Redesigning a minibinder against cytochrome c

The surface that the binder covered was a patchwork of short helices and loops on a cytochrome c from Pseudomonadota. It offered a cluster of aromatic rings with an arginine nearby, several histidines and aliphatic side chains, and a pair of valines leading into a glycine-rich loop. The binder was a chain of 67 residues, folded into three helices and a short tail.

The target had this sequence: MKDLIALAATLASCAQAIAAEEAMDGAALYQQNCASCHGTELQGQPNWRSPGPDGRLPAPPHDATGHTWHHGDDILFRNTRDGTAAVVGGGYESNMPGFGDSLRDAEIRAILDYIKSTWPERERAYQRERTRQE

The binder started as: MDEIDRLLVMLEGLIKELEGADPKAAAEHKKKLKIYRKMKKKGPDTPEKERRLKQMVLTSIAQILHI

Computed backbone of the complex, before any changes:
């Protein structure tokens, strides 16, 4: 009876630690899911403003030099969850996929919170106001 | 309202949002919007011209969104 109680307490602690780490670690989630295209330093791809040879836009920066801070939370969330093709519509083709089948909503929000945390206050304040206006 | 008209309305809204962040880029996209509206009003007279106009409008939308 004592051994069963001790084992159950250990398993519960491990489950809580795993869940908390996953939910709270937007930087790790960014590196695992986003950095291969958007850069480990959020710098984006070379010549990101213009379509590449395939006619698709390269991954933009997520730092203050890009456009991410121009947009409120709803469109940032939908773009990440559904992908850019779904947000633009009309048969638009994009290399930015939707992550809704592999990431939970809370994980998507953690990634976006990490990205925002890297911005200077001017960009953060602008983005907060865009979110209020949504 | 047809699909190109809906995309032009979406583009206009995005340009208005862009004015607050980047007025120079917004002005450039306003010029493009005027061109697209003229092309739409004149009427693309082939399916190929219609597809090209739609693609131009979609690209402008994507460049402003570009997240």
């Amino acid at each position: 009876m004592k051994d069963l109680i001790a084992l159950a307490a250990t398993l519960a602690s491990c489950a809580q630690a795993i869940a908390a780490e996953e939910a709270m670690d937007g930087a790790a989630l960014y590196q695992q899911n986003c950095a291969s295209c958007h850069g480990t330093e959020l710098q984006g791809q070379p010549n990101w403003r213009s379509p590449g040879p395939d006619g698709r836009l390269p991954a933009p920066p997520h730092d203050a030099t890009g456009h991410t801070w121009h947009h409120g939370d709803d469109i940032l969330f939908r773009n990440t969850r559904d992908g850019t093709a779904a947000v633009v519509g009309g048969g638009y083709e994009s290399n930015m996929p939707g992550f809704g089948d592999s990431l939970r909503d809370a994980e998507i929000r953690a990634i976006l919170d990490y990205i925002k945390s890297t911005w200077p206050e001017r960009e953060r304040a602008y983005q907060r106001e865009r979110t209020r206006q949504e | 309202m047809d699909e190109i008209d809906r995309l032009l309305v979406m583009l206009e809204g995005l340009i208005k949002e862009l004015e607050g962040a980047d007025p120079k880029a917004a002005a450039e996209h306003k010029k493009k919007l005027k061109i697209y509206r003229k092309m739409k009003k004149k009427g693309p007279d082939t399916p190929e011209k219609e597809r090209r106009l739609k693609q131009m409008v979609l690209t402008s939308i994507a460049q402003i969104l570009h997240i």

Every structure and effect here was computed rather than measured, with outcomes resting on how a structure prediction model rated the interface.

At the start, the binder's first helix placed Glu17 against target Arg130, and Ala21 against target Trp69, His70 and Tyr126. Its third helix ran past target Val88, Gly90 and Tyr92, and its tail reached target Trp48, Leu57 and Leu76. Each variant was made from the best design so far, the incumbent, and compared with it.

We began with p.Gly20Trp, which was predicted to be deleterious. Gly20, in the binder's first helix, had only grazed target Tyr126, whereas tryptophan rested against it. Elsewhere, binder Ile61 lost its contact with target Val88. Making room for a large ring may have disturbed how the binder sat.

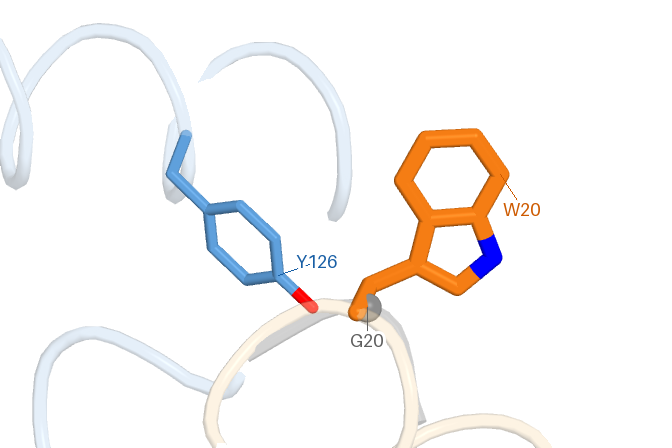
The replacement p.Gly20Trp is shown beside target Tyr126, with the old residue in gray, the new one in orange and the target in blue. Dashes in these pictures mark polar contacts in a single prediction; the text counts only contacts that most of the models share.

The replacement p.Leu58Glu, in the third helix, was predicted to be neutral. Leucine had lain against target Gly90 and Tyr92, and glutamate lay against Val88 and Tyr92. Binder Glu3, Arg6 and Glu17 gained hydrogen bonds to the target, while the backbone of binder Gln63 lost one to target His67. These shifts may have offset one another, and the incumbent stayed.

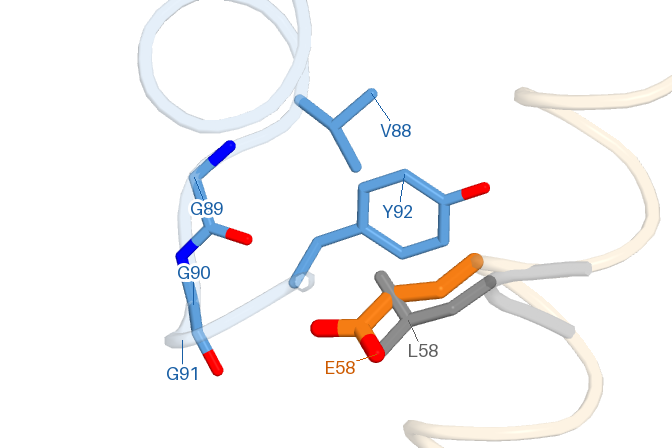
Here p.Leu58Glu appears with the target stretch from Val88 to Tyr92.

For p.Lys54Tyr, a turn earlier on that helix, the prediction was deleterious. Both lysine and tyrosine touched target Gly90 and hydrogen-bonded to its backbone. Binder Gln63 again lost its bond to target His67, but that had also happened in the neutral variant, so the contacts did not explain the decline.

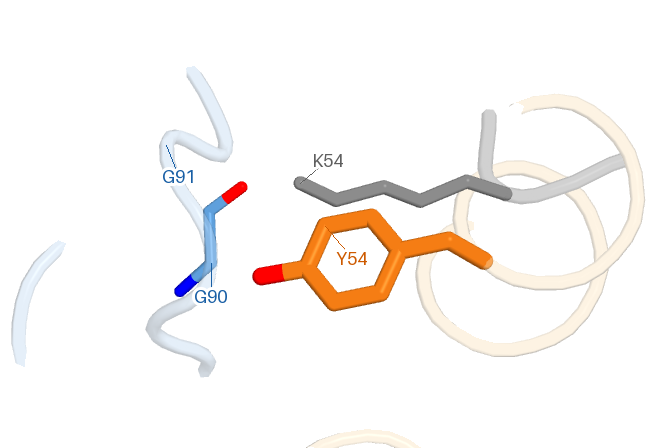
Target Gly90 and Gly91 are drawn next to p.Lys54Tyr.

The combination p.Glu17Gln/p.Gly20Glu/p.Leu65Ser was predicted to be strongly deleterious. In the incumbent, Glu17 had formed a salt bridge with target Arg130, Gly20 had brushed target Tyr126, and Leu65 had contacted target Ile75 while bonding through its backbone to target His71. The variant could not be placed on the target with confidence, so there were no new contacts to read, and no single replacement could be blamed.

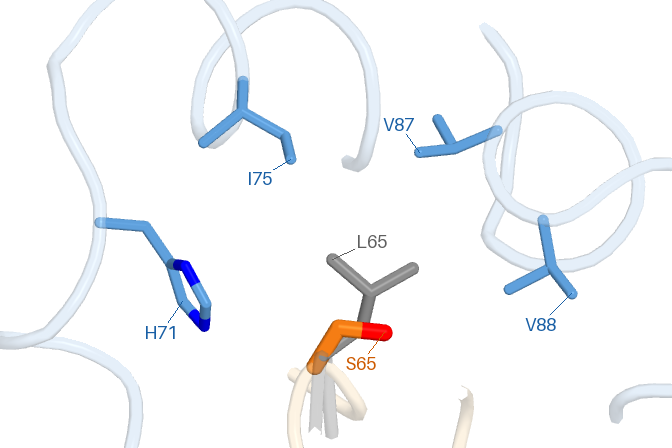
This view shows p.Leu65Ser with target His71, Ile75, Val87 and Val88.

With p.Ala21Met, the predicted effect was strongly deleterious. Alanine had nestled among target Trp69, His70 and Tyr126, with a hydrogen bond from its backbone to Tyr126. Methionine still touched His70 and Tyr126 but lost Trp69 and that bond, and binder Ile61 and Gln63 lost contacts too. The aromatic cluster seemed to have room for little more than a methyl group.

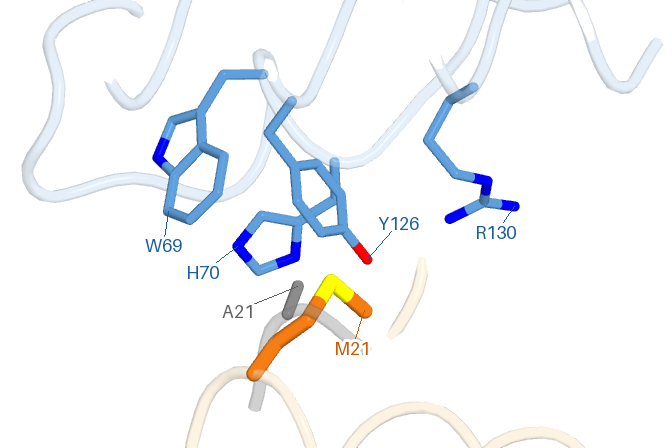
Target Trp69, His70, Tyr126 and Arg130 accompany p.Ala21Met.

Next came p.Gly20Phe, predicted to be deleterious. Like tryptophan, phenylalanine turned a glancing touch on target Tyr126 into real packing, this time with no contact lost elsewhere. The two results suggested that bulky rings suited this position poorly, although the contacts did not reveal why.

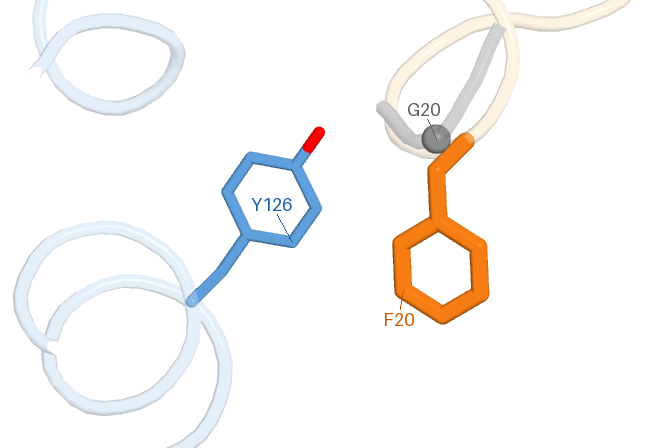
The replacement p.Gly20Phe is drawn with target Tyr126.

The variant p.Ala21Ser was predicted to be strongly deleterious. Serine kept alanine's contacts and added a hydrogen bond to target His70. Meanwhile, binder Ile67 gained a backbone bond to target Thr68, and binder Gln63 lost its bond to target His67. One reading was that even a hydroxyl crowded this snug site, and that the new bond did not repay the cost of taking a polar group out of water.

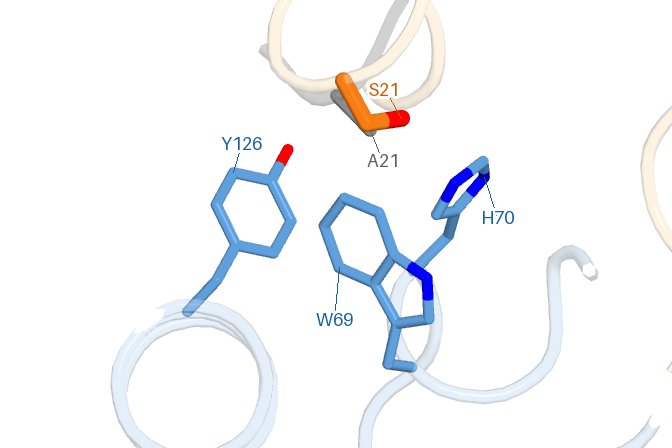
Here p.Ala21Ser is seen with target Trp69, His70 and Tyr126.

On its own, p.Glu17Gln was predicted to be neutral, and it was not kept. The packing and salt bridge with target Arg130 disappeared, leaving glutamine only skimming target Tyr126. That charge pair apparently contributed little, as is common for salt bridges near solvent. The earlier triple variant therefore probably owed its decline to the other replacements, or to the combination.

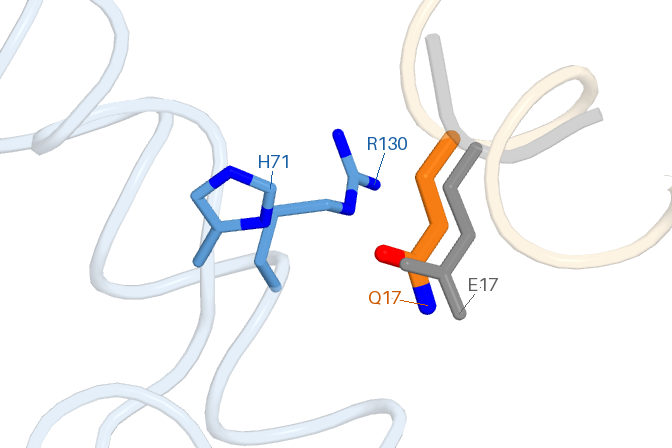
Target His71 and Arg130 are shown around p.Glu17Gln.

At the end of the third helix, p.Leu65Asn gave a strongly deleterious prediction. Leucine's contact with target Ile75 and its backbone bond to target His71 gave way to a faint touch on His71. Binder Leu58, Ile61 and His66 also lost contacts, though Leu18 and Thr59 gained some. A polar amide was probably a poor partner for this greasy patch, letting the binder shift.

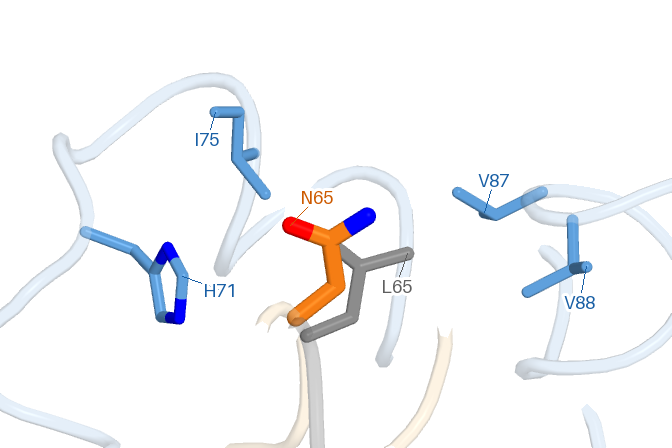
The replacement p.Leu65Asn appears with target His71, Ile75, Val87 and Val88.

In the first helix, p.Met10Arg was predicted to be beneficial. Methionine had scarcely reached target Val87 and Val88, whereas arginine hydrogen-bonded to the backbone of both and leaned on Val88. Carbonyls at the end of a helix often lack partners, which plausibly made them good acceptors for arginine's guanidinium group. Binder Ile67 also gained a backbone bond to target His62, while binder Ile61 lost touch with target Val88. This variant became the incumbent.

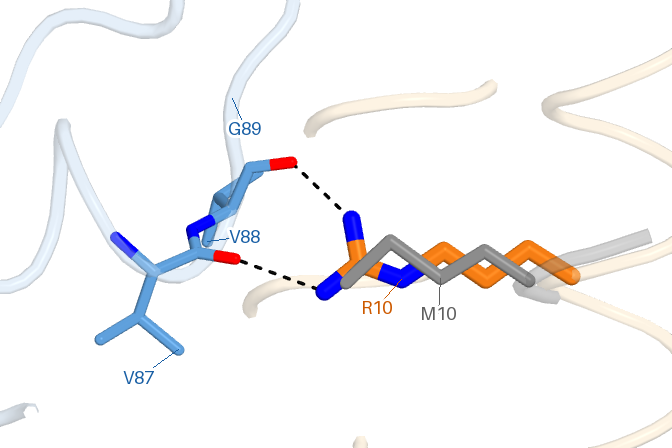
This view shows p.Met10Arg with target Val87, Val88 and Gly89.

Added to that design, p.Glu3His was predicted to be deleterious. Near the start of the first helix, both side chains made only marginal contact with target Gly90, so the interface offered no explanation. Glutamate can stabilize a helix's first turn, and losing it might have mattered within the binder.

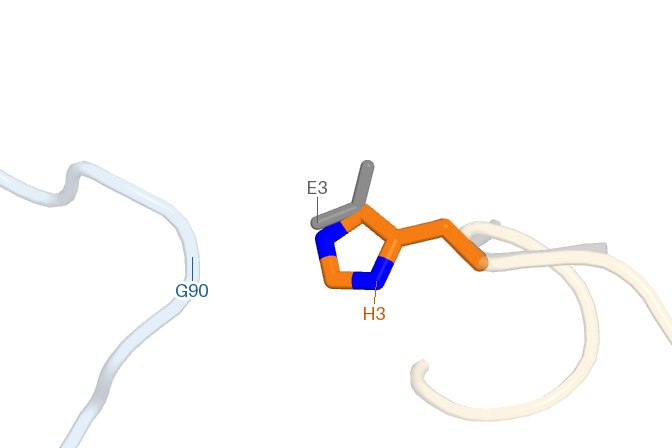
Target Gly90 is drawn beside p.Glu3His.

When p.Ala21Ser returned, now alongside Arg10, it was predicted to be deleterious. Serine again touched all three target rings and bonded to His70, but this time the backbone bond to target Tyr126 was lost. Since serine had fared badly both with and without that bond, the added hydroxyl itself seemed the likelier cause.

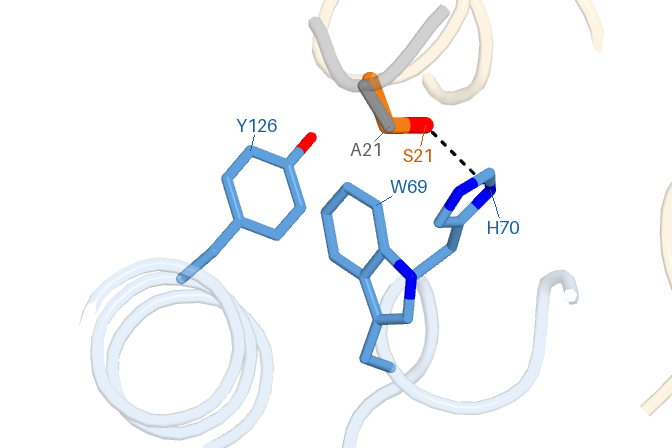
Target Trp69, His70 and Tyr126 frame p.Ala21Ser.

In the tail, p.His66Gln was predicted to be beneficial. Glutamine, like histidine, bonded to the backbone of target Trp48 and sat against target Trp48, Leu57 and Pro60. A flexible amide may have fitted these loops more comfortably than a ring, but the unchanged contacts could not establish that. Gln66 was carried forward with Arg10.

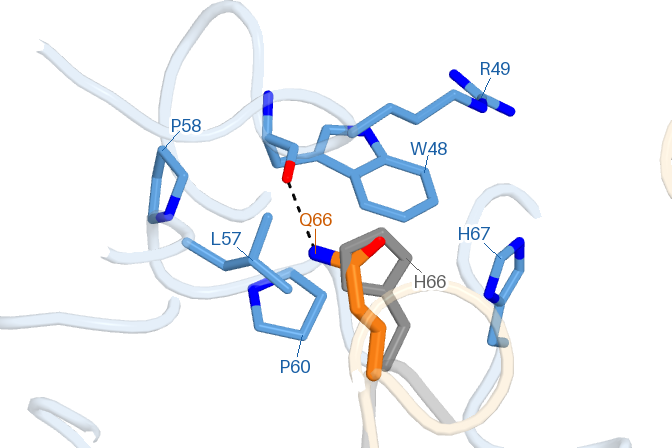
Here p.His66Gln is shown with target Trp48, Arg49, Leu57, Pro58, Pro60 and His67.

The charge reversal p.Glu19Lys came out neutral in the prediction. Neither side chain at this first-helix position had a lasting contact with the target, which fitted the lack of effect. The incumbent kept its glutamate.

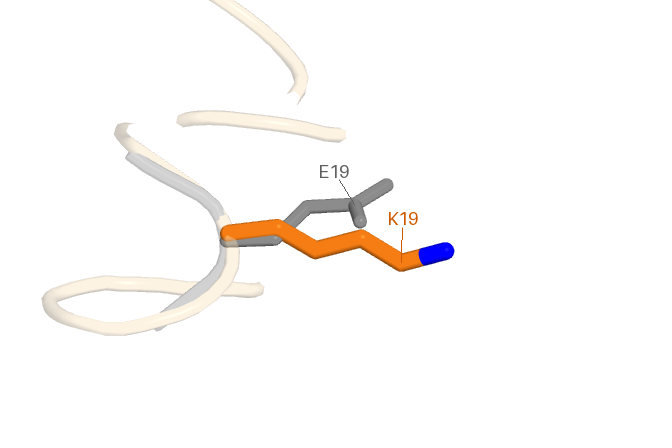
The replacement p.Glu19Lys is shown with no target residue near enough to draw.

Together, p.His29Gln/p.Lys31Arg/p.Gln55Asn were predicted to be beneficial. The first two lay in the binder's second helix and the other in its third, and none held a steady contact with the target before or after. The gain may have come indirectly, through the binder's own fold, and could not be assigned to any one replacement. All three entered the incumbent.

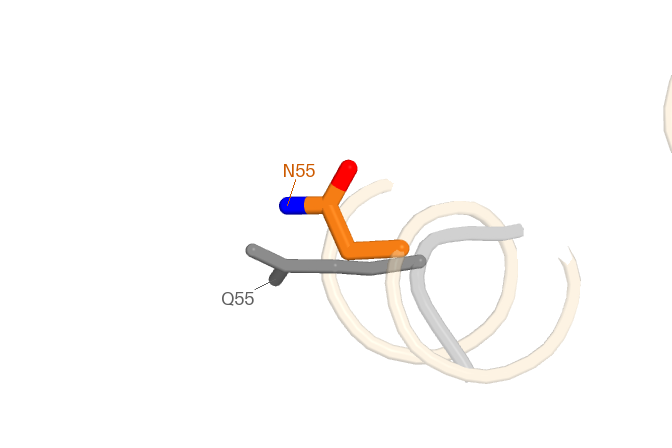
This view shows p.Gln55Asn, with no target residue within drawing range.

For p.Ala62Thr, in the third helix, the predicted effect was deleterious. Alanine had touched only target Tyr92, and threonine added target Leu57 and Val88. However, binder Ile61 lost its own contact with Val88, and binder Ile64 and Leu65 changed backbone hydrogen-bond partners. The branched side chain, less at home in a helix, may have nudged this segment out of position.

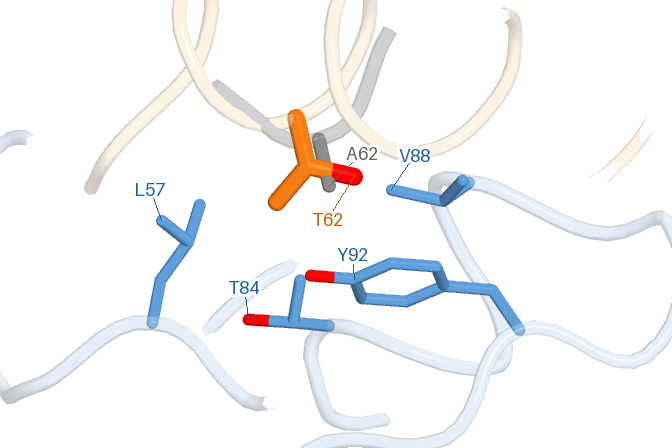
Target Leu57, Thr84, Val88 and Tyr92 surround p.Ala62Thr.

The variant p.Arg10Tyr/p.Ala21Trp/p.Leu58Asp was predicted to be strongly deleterious. Tyrosine gave up arginine's bonds to target Val87 and Val88 and merely grazed target Ile75. Tryptophan retained only target His70 from alanine's aromatic cluster, and aspartate kept target Val88 and Tyr92 but lost Gly90. Earlier results made binder positions 10 and 21 plausible culprits, though this variant could not separate the three effects.

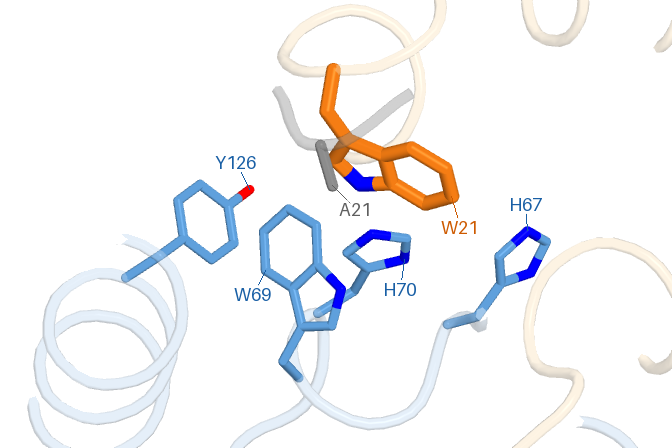
Here p.Ala21Trp appears with target His67, Trp69, His70 and Tyr126.

The best design overall thus carried p.Met10Arg/p.His29Gln/p.Lys31Arg/p.Gln55Asn/p.His66Gln. It was predicted to be far better than the start, and its interface was modelled with confidence.

Its sequence was: MDEIDRLLVRLEGLIKELEGADPKAAAEQKRKLKIYRKMKKKGPDTPEKERRLKNMVLTSIAQILQI

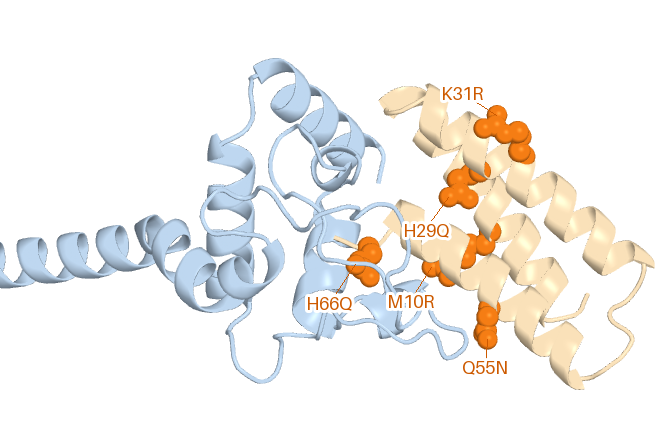
The whole final complex is shown with the target in pale blue, the binder in pale orange and the side chains that differ from the start as orange spheres.

So what did this target want from a binder? On the first helix, the predictions favored arginine at position 10, donating hydrogen bonds to the backbone of target Val87 and Val88, and alanine at 21, tucked among target Trp69, His70 and Tyr126. On the third helix, they preferred lysine to tyrosine at 54, a small alanine to threonine at 62, and a hydrophobic leucine to asparagine at 65. In the tail they favored glutamine at 66, which in the final model hydrogen-bonded to target Pro58, His67 and Ser94. Binder Ile61, Gln63, Ile64 and Ile67 also carried contacts but were never varied, while position 17 tolerated glutamine, 19 lysine and 58 glutamate. The predictions argued against aromatic bulk at binder position 20, side chains larger than alanine at 21, and histidine at 3. They also cautioned against judging a replacement by its added contacts, since several side chains touched more of the target and still fared worse.